# Fitting a helical minibinder to an acidic, partly oily surface

This site posed a problem of mixed chemistry. Leucines and a phenylalanine, which are best shielded from water, lay beside glutamates and aspartates, which are costly to bury without a partner. The surface, formed mainly by helices and loops, belonged to an Actinomycetota nucleotidyl transferase of the AbiEii/AbiGii toxin family.

Target sequence: MNNPAGDYGDLDETRIFQALEDHQVEYVLVGGSAAILWGAERATRDVDCVARQTTENYRRLCGALKQMGNPRLRIQGVDDELAAELSSELLHEDFFARTEASTWRTDSGSIDVLSEIPGVDGRPVHYQDLRVRATLAPITELRIPVASLDDIIASKKSSNRPKDREALPELDQLRQRLQGGDGDR

Starting binder, with three helices: MSPEDIEEKAELFRELAEEEPKQLRAIAEFFQSRGENAEKLPPQERERFDRLRRFARFAEEILEELQ

All structures and effects on binding here came from prediction, and none was measured. Each trial was compared with the baseline, the best design up to that point. Mutations were always in the 67-residue binder, and every residue numbered above 67 belongs to the target.

## Trial 1: p.Arg51Asn

Arg51, in helix 3, formed a salt bridge with target Glu85. The calculation was indifferent to replacing it with asparagine, and the baseline stood. The shorter, neutral side chain found no lasting partner, while binder Lys9 gained contact with Leu82. The bridge was probably worth little on its own, as is common for ion pairs that compete with water.

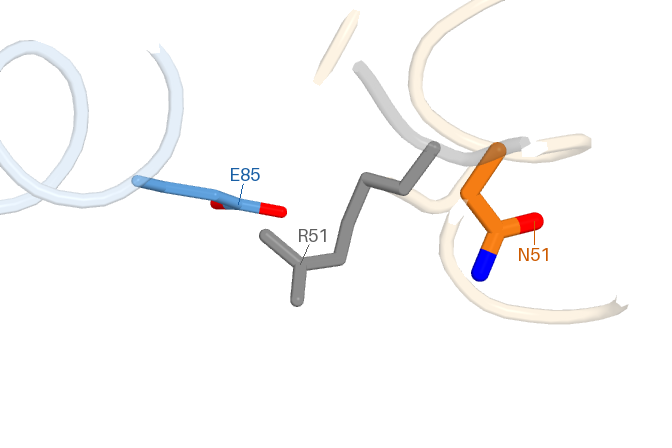
The binder's p.Arg51Asn near Glu85, with the old side chain in gray, the new one in orange and target residues in blue. Dashes in these pictures mark polar contacts in a single prediction; the text goes by what most predictions agree on, which may be fewer bonds.

## Trial 2: p.Ile27Gln

Ile27, in helix 2, rested against target Leu90 and Phe95. Glutamine here was strongly disfavored by the calculation and was dropped. The variant could not be placed on the target with confidence. A likely reason was that these nonpolar neighbors offered an amide no hydrogen bonds to replace those it made with water.

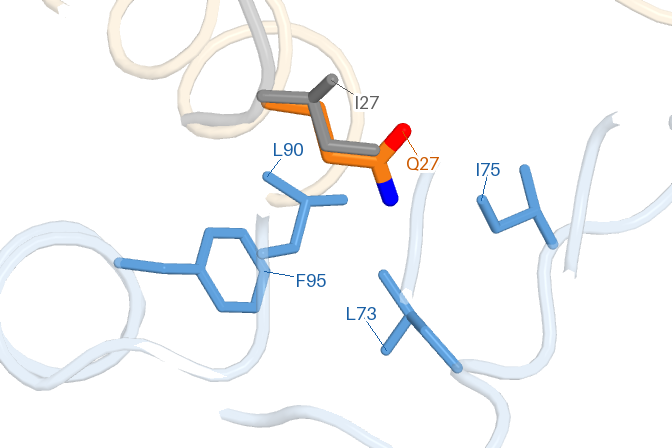
The p.Ile27Gln overlay, with target Leu73, Ile75, Leu90 and Phe95.

## Trial 3: p.Glu15Arg and p.Phe30Tyr

Glu15, in helix 1, had no regular target partner, whereas Phe30, in helix 2, lay against Glu89, Leu90, His92, Asp94 and Phe95. The pair was neither favored nor disfavored, so the baseline remained. Arg15 also went unpartnered. Tyr30 kept the ring's contacts and added hydrogen bonds to Glu89, including its backbone. The site seemed to have room for a hydroxyl, whose new bonds may only have repaid the cost of leaving water.

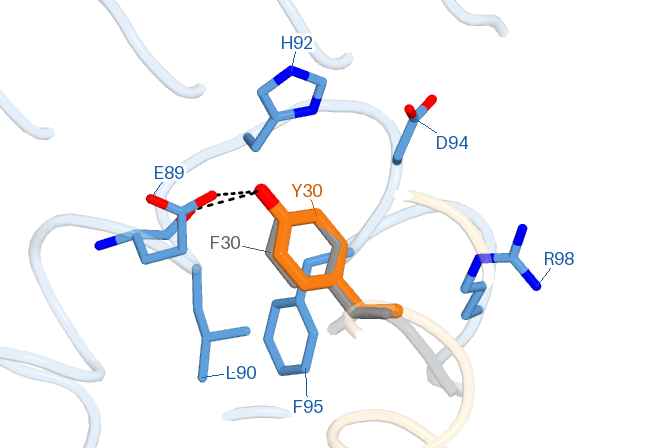
The p.Phe30Tyr site among target Glu89, Leu90, His92, Asp94, Phe95 and Arg98.

## Trial 4: p.Phe31Ser

Phe31, in helix 2, covered target Leu86, Glu89 and Leu90. The calculation strongly disfavored serine, and the mutation was discarded. No reliable binding arrangement emerged. Exchanging a large ring for a small polar group presumably left the two leucines uncovered.

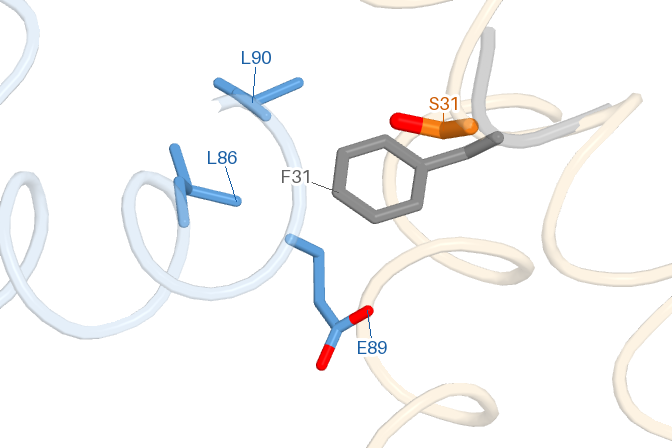
The p.Phe31Ser site beside target Leu86, Glu89 and Leu90.

## Trial 5: p.Arg34Tyr

Arg34, in helix 2, leaned on and hydrogen-bonded to target His92 and made a salt bridge with Asp94. Tyrosine was disfavored by the calculation and was not kept. Tyr34 held neither partner. Elsewhere, Leu82 lost contact with binder Phe55 and gained it with Lys9. Arginine's reach, charge and hydrogen-bond donors probably suited this polar spot in a way that a neutral ring could not.

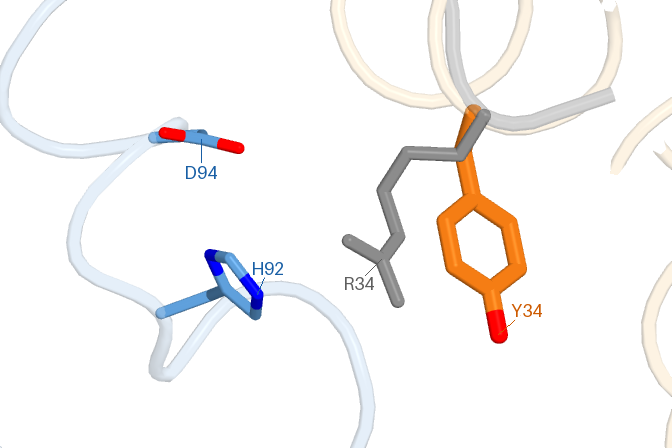
The p.Arg34Tyr site with target His92 and Asp94.

## Trial 6: p.Glu19Tyr and p.Leu52Lys

Glu19, in helix 1, only grazed target Gln76, while Leu52, in helix 3, sat against Glu85, Leu86 and Glu89. Together the mutations were disfavored, leaving the baseline in place. Tyr19 remained just as marginal. Lys52 touched and paired with Glu89 but gave up Glu85 and Leu86, and binder Arg48 lost its own bridge to Glu89. Lysine may have sacrificed nonpolar packing merely to replace an existing ion pair, although its effect was not isolated.

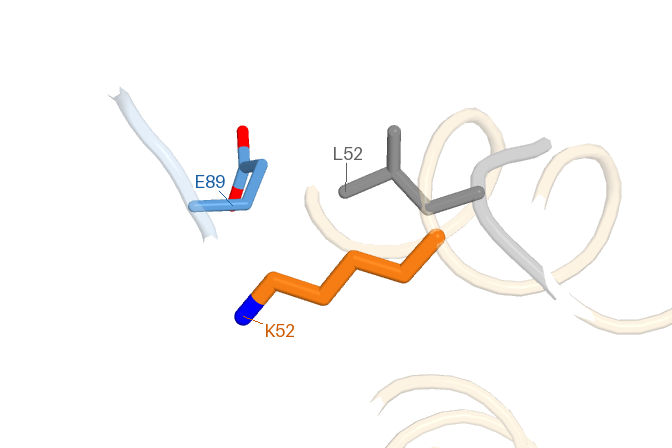
The p.Leu52Lys overlay, with target Glu89.

## Trial 7: p.Gln23Leu and p.Glu45Arg

Gln23, in helix 2, brushed target Leu73, Arg74, Ile75, Ala101 and Ser102. Glu45, in helix 3, had no consistent contact. The calculation favored this pair, which entered the baseline. Leu23 settled against Phe95, and Arg45 formed a salt bridge with Glu89. One mutation brought a hydrocarbon to an aromatic ring, and the other turned a likely repulsion into an attraction. Either or both could have produced the predicted gain.

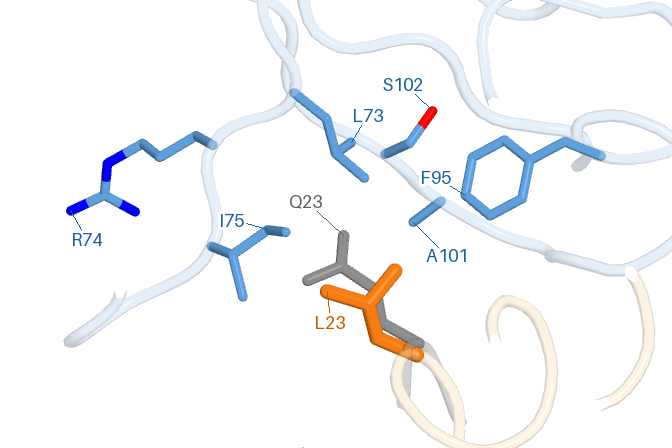
The p.Gln23Leu site near target Leu73, Arg74, Ile75, Phe95, Ala101 and Ser102.

## Trial 8: p.Phe55Met

Phe55, in helix 3, had touched target Leu82 and Leu86 in the starting design but no longer held a dependable contact. Methionine was favored by the calculation and was carried forward. Met55 lay against Leu82, perhaps because a flexible chain could follow that surface more readily than a rigid ring.

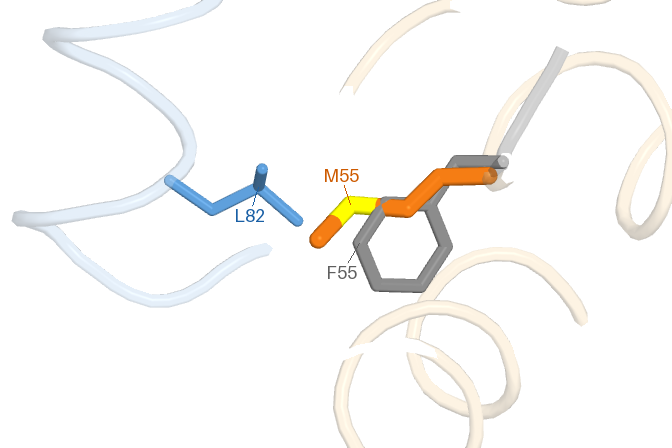
The p.Phe55Met site beside target Leu82.

## Trial 9: p.Phe31Leu and p.Leu52Ile

Phe31 covered target Leu86, Glu89 and Leu90, and Leu52 now met Glu85 and Leu86. The double mutation was disfavored and set aside. Leu31 only skimmed Leu86 and Glu89, while Ile52 touched Glu89 in place of the leucine's partners. Binder Lys9 gained a bridge to Glu85 and Ile27 a contact with Phe95, but Phe13 lost Val78 and Arg34 lost its bridge to Asp94. Both replacements were hydrophobic, which suggested that size or shape mattered too, at one or both positions.

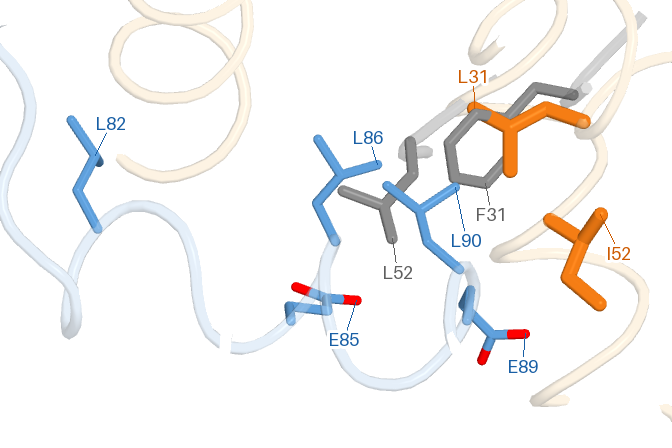
The p.Phe31Leu and p.Leu52Ile sites with target Leu82, Glu85, Leu86, Glu89 and Leu90.

## Trial 10: p.Leu12Lys and p.Phe49Arg

Leu12, in helix 1, lightly touched target Gly77, Asp79 and Leu82, and Phe49, in helix 3, rested on Glu89. The calculation disfavored the pair, and neither mutation was retained. Lys12 only grazed Gly77, and Arg49 engaged nothing consistently. Several other contacts were exchanged, with binder Leu16 leaving Ile75 and Leu23 leaving Phe95. Neither new charge found an acid, so nonpolar surface was apparently surrendered for little return.

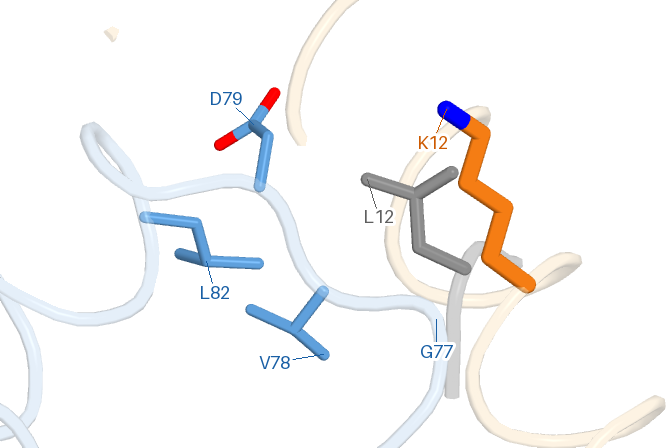
The p.Leu12Lys site near target Gly77, Val78, Asp79 and Leu82.

## Trial 11: p.Phe30Met and p.Phe31Thr

These adjacent rings together spanned target Leu86, Glu89, Leu90, His92, Asp94 and Phe95. Replacing both was strongly disfavored by the calculation, and the baseline was unchanged. The position of the binder became uncertain. Loss of broad aromatic cover was the likely cause, but given the earlier result with serine, the change at position 31 might have been enough alone.

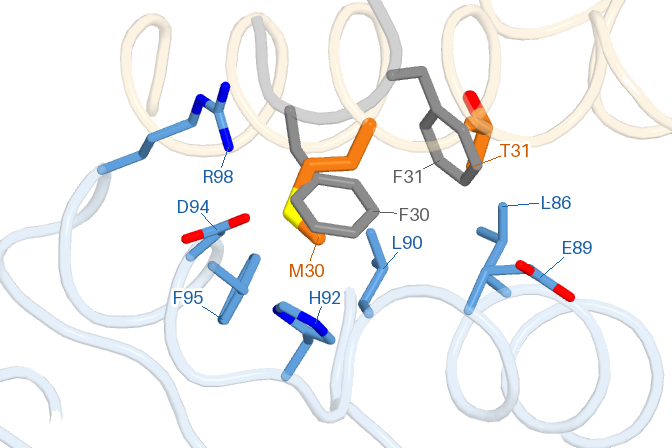
The p.Phe30Met and p.Phe31Thr sites with target Leu86, Glu89, Leu90, His92, Asp94, Phe95 and Arg98.

## Trial 12: p.Phe30Leu

Phe30 still contacted target Glu89, Leu90, His92, Asp94 and Phe95. The calculation strongly disfavored leucine, which was rejected. The prediction gave no trustworthy placement for the complex. Since tyrosine had been tolerated, this position seemed to need a broad, flat ring as well as hydrophobicity.

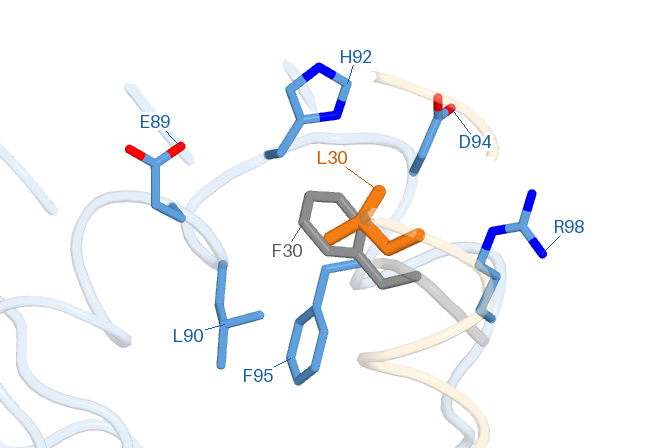
The p.Phe30Leu site among target Glu89, Leu90, His92, Asp94, Phe95 and Arg98.

## Trial 13: p.Ala56Met

Ala56, in helix 3, made no persistent contact with the target. Methionine was favored by the calculation and joined the baseline. Met56 only just reached Leu86, while binder Ile27 gained contacts with Leu73 and Phe95. So light a touch hardly explained the result by itself. The longer chain may have filled space between the binder's helices and helped seat helix 2.

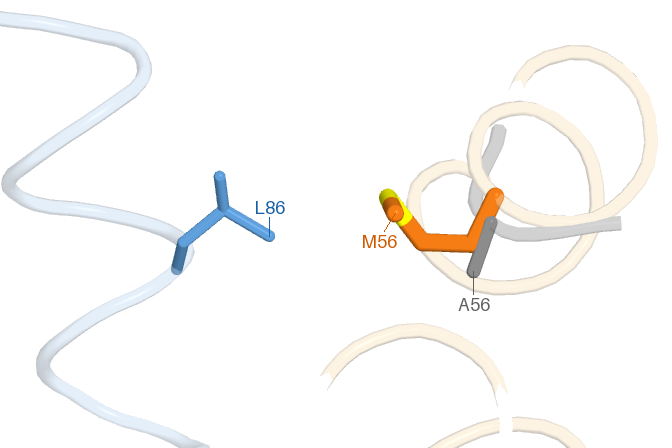
The p.Ala56Met site near target Leu86.

## Trial 14: p.Phe13Ser

Phe13, in helix 1, lay against target Val78, Leu82 and Leu86. Serine was strongly disfavored and went no further. Ser13 held none of these contacts, and the binder shifted on the target. Binder Leu16 lost Ile75, and the Lys9–Asp79 and Arg45–Glu89 bridges broke. New contacts, including those with Arg161 and Pro162, did not compensate. The ring probably anchored helix 1 to the nonpolar patch.

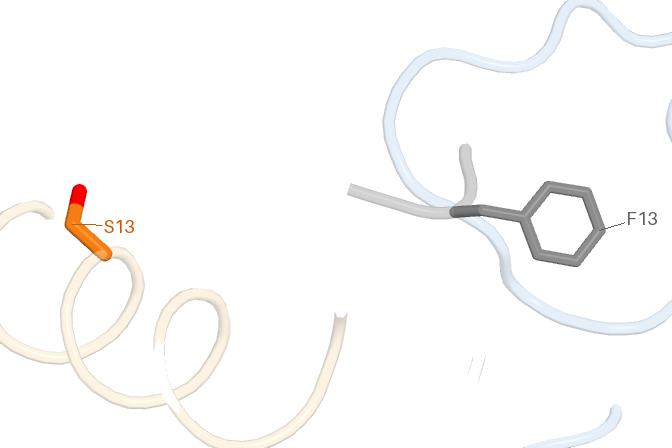
Superimposed binders at the p.Phe13Ser site.

## Trial 15: p.Arg34Leu and p.Arg51Ser

Arg34 engaged target His92 and Asp94, and Arg51 paired with Glu85. The calculation disfavored this combination, so both arginines stayed. Leu34 merely brushed Asp94, Ser51 had no regular partner, and binder Arg48 lost its bonds to Ser88 and Glu89. The earlier single mutations pointed to position 34 as the likelier source of the penalty, though this trial could not separate the two.

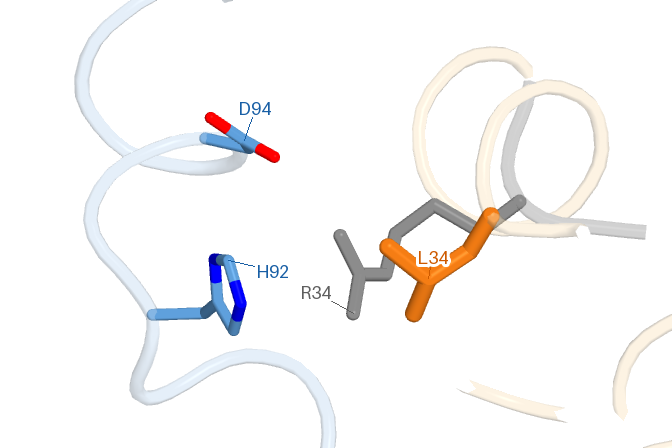
The p.Arg34Leu site with target His92 and Asp94.

## Trial 16: p.Glu15Arg

In this baseline, Glu15 touched and hydrogen-bonded to target Gln76. Arginine, now tested alone, left the calculation essentially unmoved and was not adopted. Arg15 lost Gln76, but binder Glu19 and Glu20 picked up hydrogen bonds to it. Leu12 gained Gly77, while Lys9 lost its bridge and Phe13 some of its packing. The gains and losses along this loop may have roughly canceled.

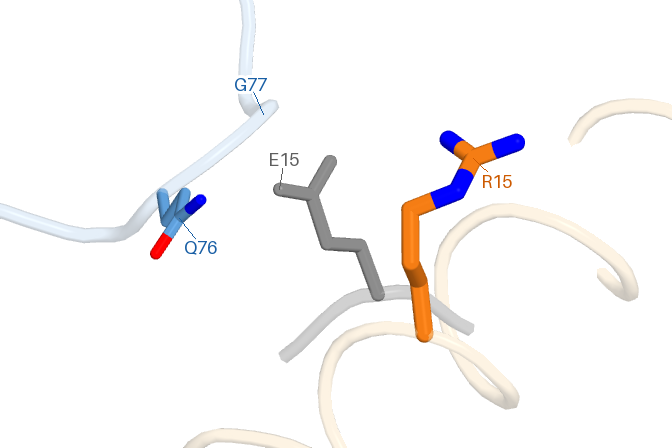
The p.Glu15Arg site near target Gln76 and Gly77.

## Trial 17: p.Ala26Ser

Ala26, in helix 2, sat against target Arg98. The calculation showed no clear preference for serine, so alanine remained. Ser26 hydrogen-bonded to the backbone of Arg98 and touched Thr99. The added bond may have been offset by desolvation or by serine's weaker tendency to form a helix.

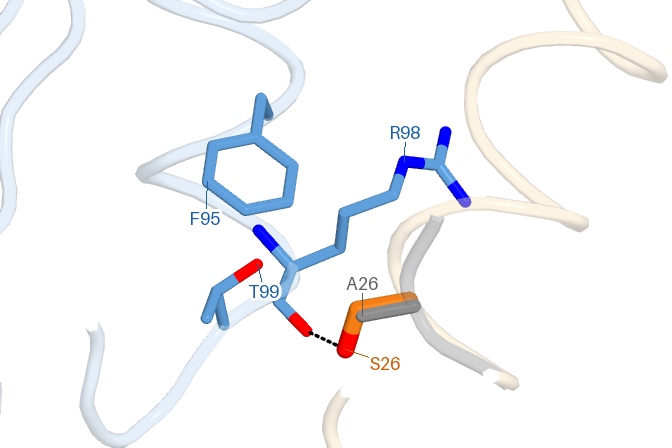
The p.Ala26Ser site with target Phe95, Arg98 and Thr99.

## The resulting design

The best design carried p.Gln23Leu, p.Glu45Arg, p.Phe55Met and p.Ala56Met. The calculation strongly favored it over the start and predicted its interface with confidence.

Final binder: MSPEDIEEKAELFRELAEEEPKLLRAIAEFFQSRGENAEKLPPQRRERFDRLRRMMRFAEEILEELQ

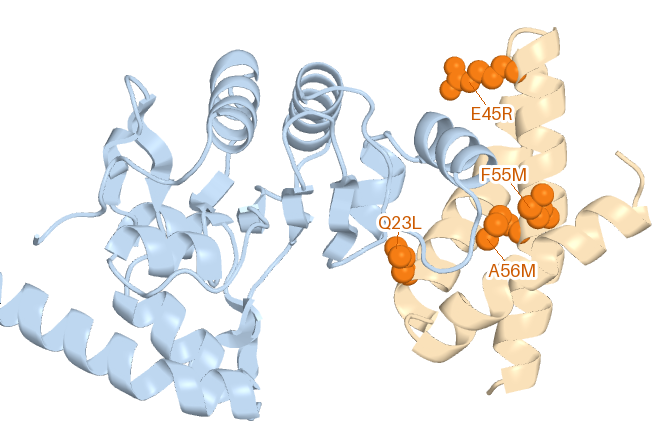
The whole final complex, with the target in pale blue, the binder in pale orange and side chains that differ from the start as orange spheres.

## What this target wanted from a binder

The predictions favored a well-fitted nonpolar center, carried by binder positions 13, 27, 30 and 31. Phe13 covered target Val78, Leu82 and Leu86, Ile27 met Leu73, Leu90 and Phe95, and Phe31 lay over Leu86 and Leu90. Position 30 appeared to need an aromatic ring, either phenylalanine or tyrosine. Methionine was favored at 55 and 56, near Leu82 and Leu86, and the best design had leucine at 23 and 52.

Around that center, the predictions favored positive charge where it reached an acid: Arg34 at Asp94 and His92, and possibly Arg45 at Glu89, which was tested only together with Leu23. Positions 15, 26 and 51 tolerated the substitutions tried singly, and an extra hydrogen bond brought no evident reward.

The calculation argued most strongly against polar side chains at 13, 27 and 31, and against leucine at 30. It also disfavored removing Arg34, and the paired mutations that put positive charges in place of nonpolar residues at 12, 49 or 52, even on so acidic a surface.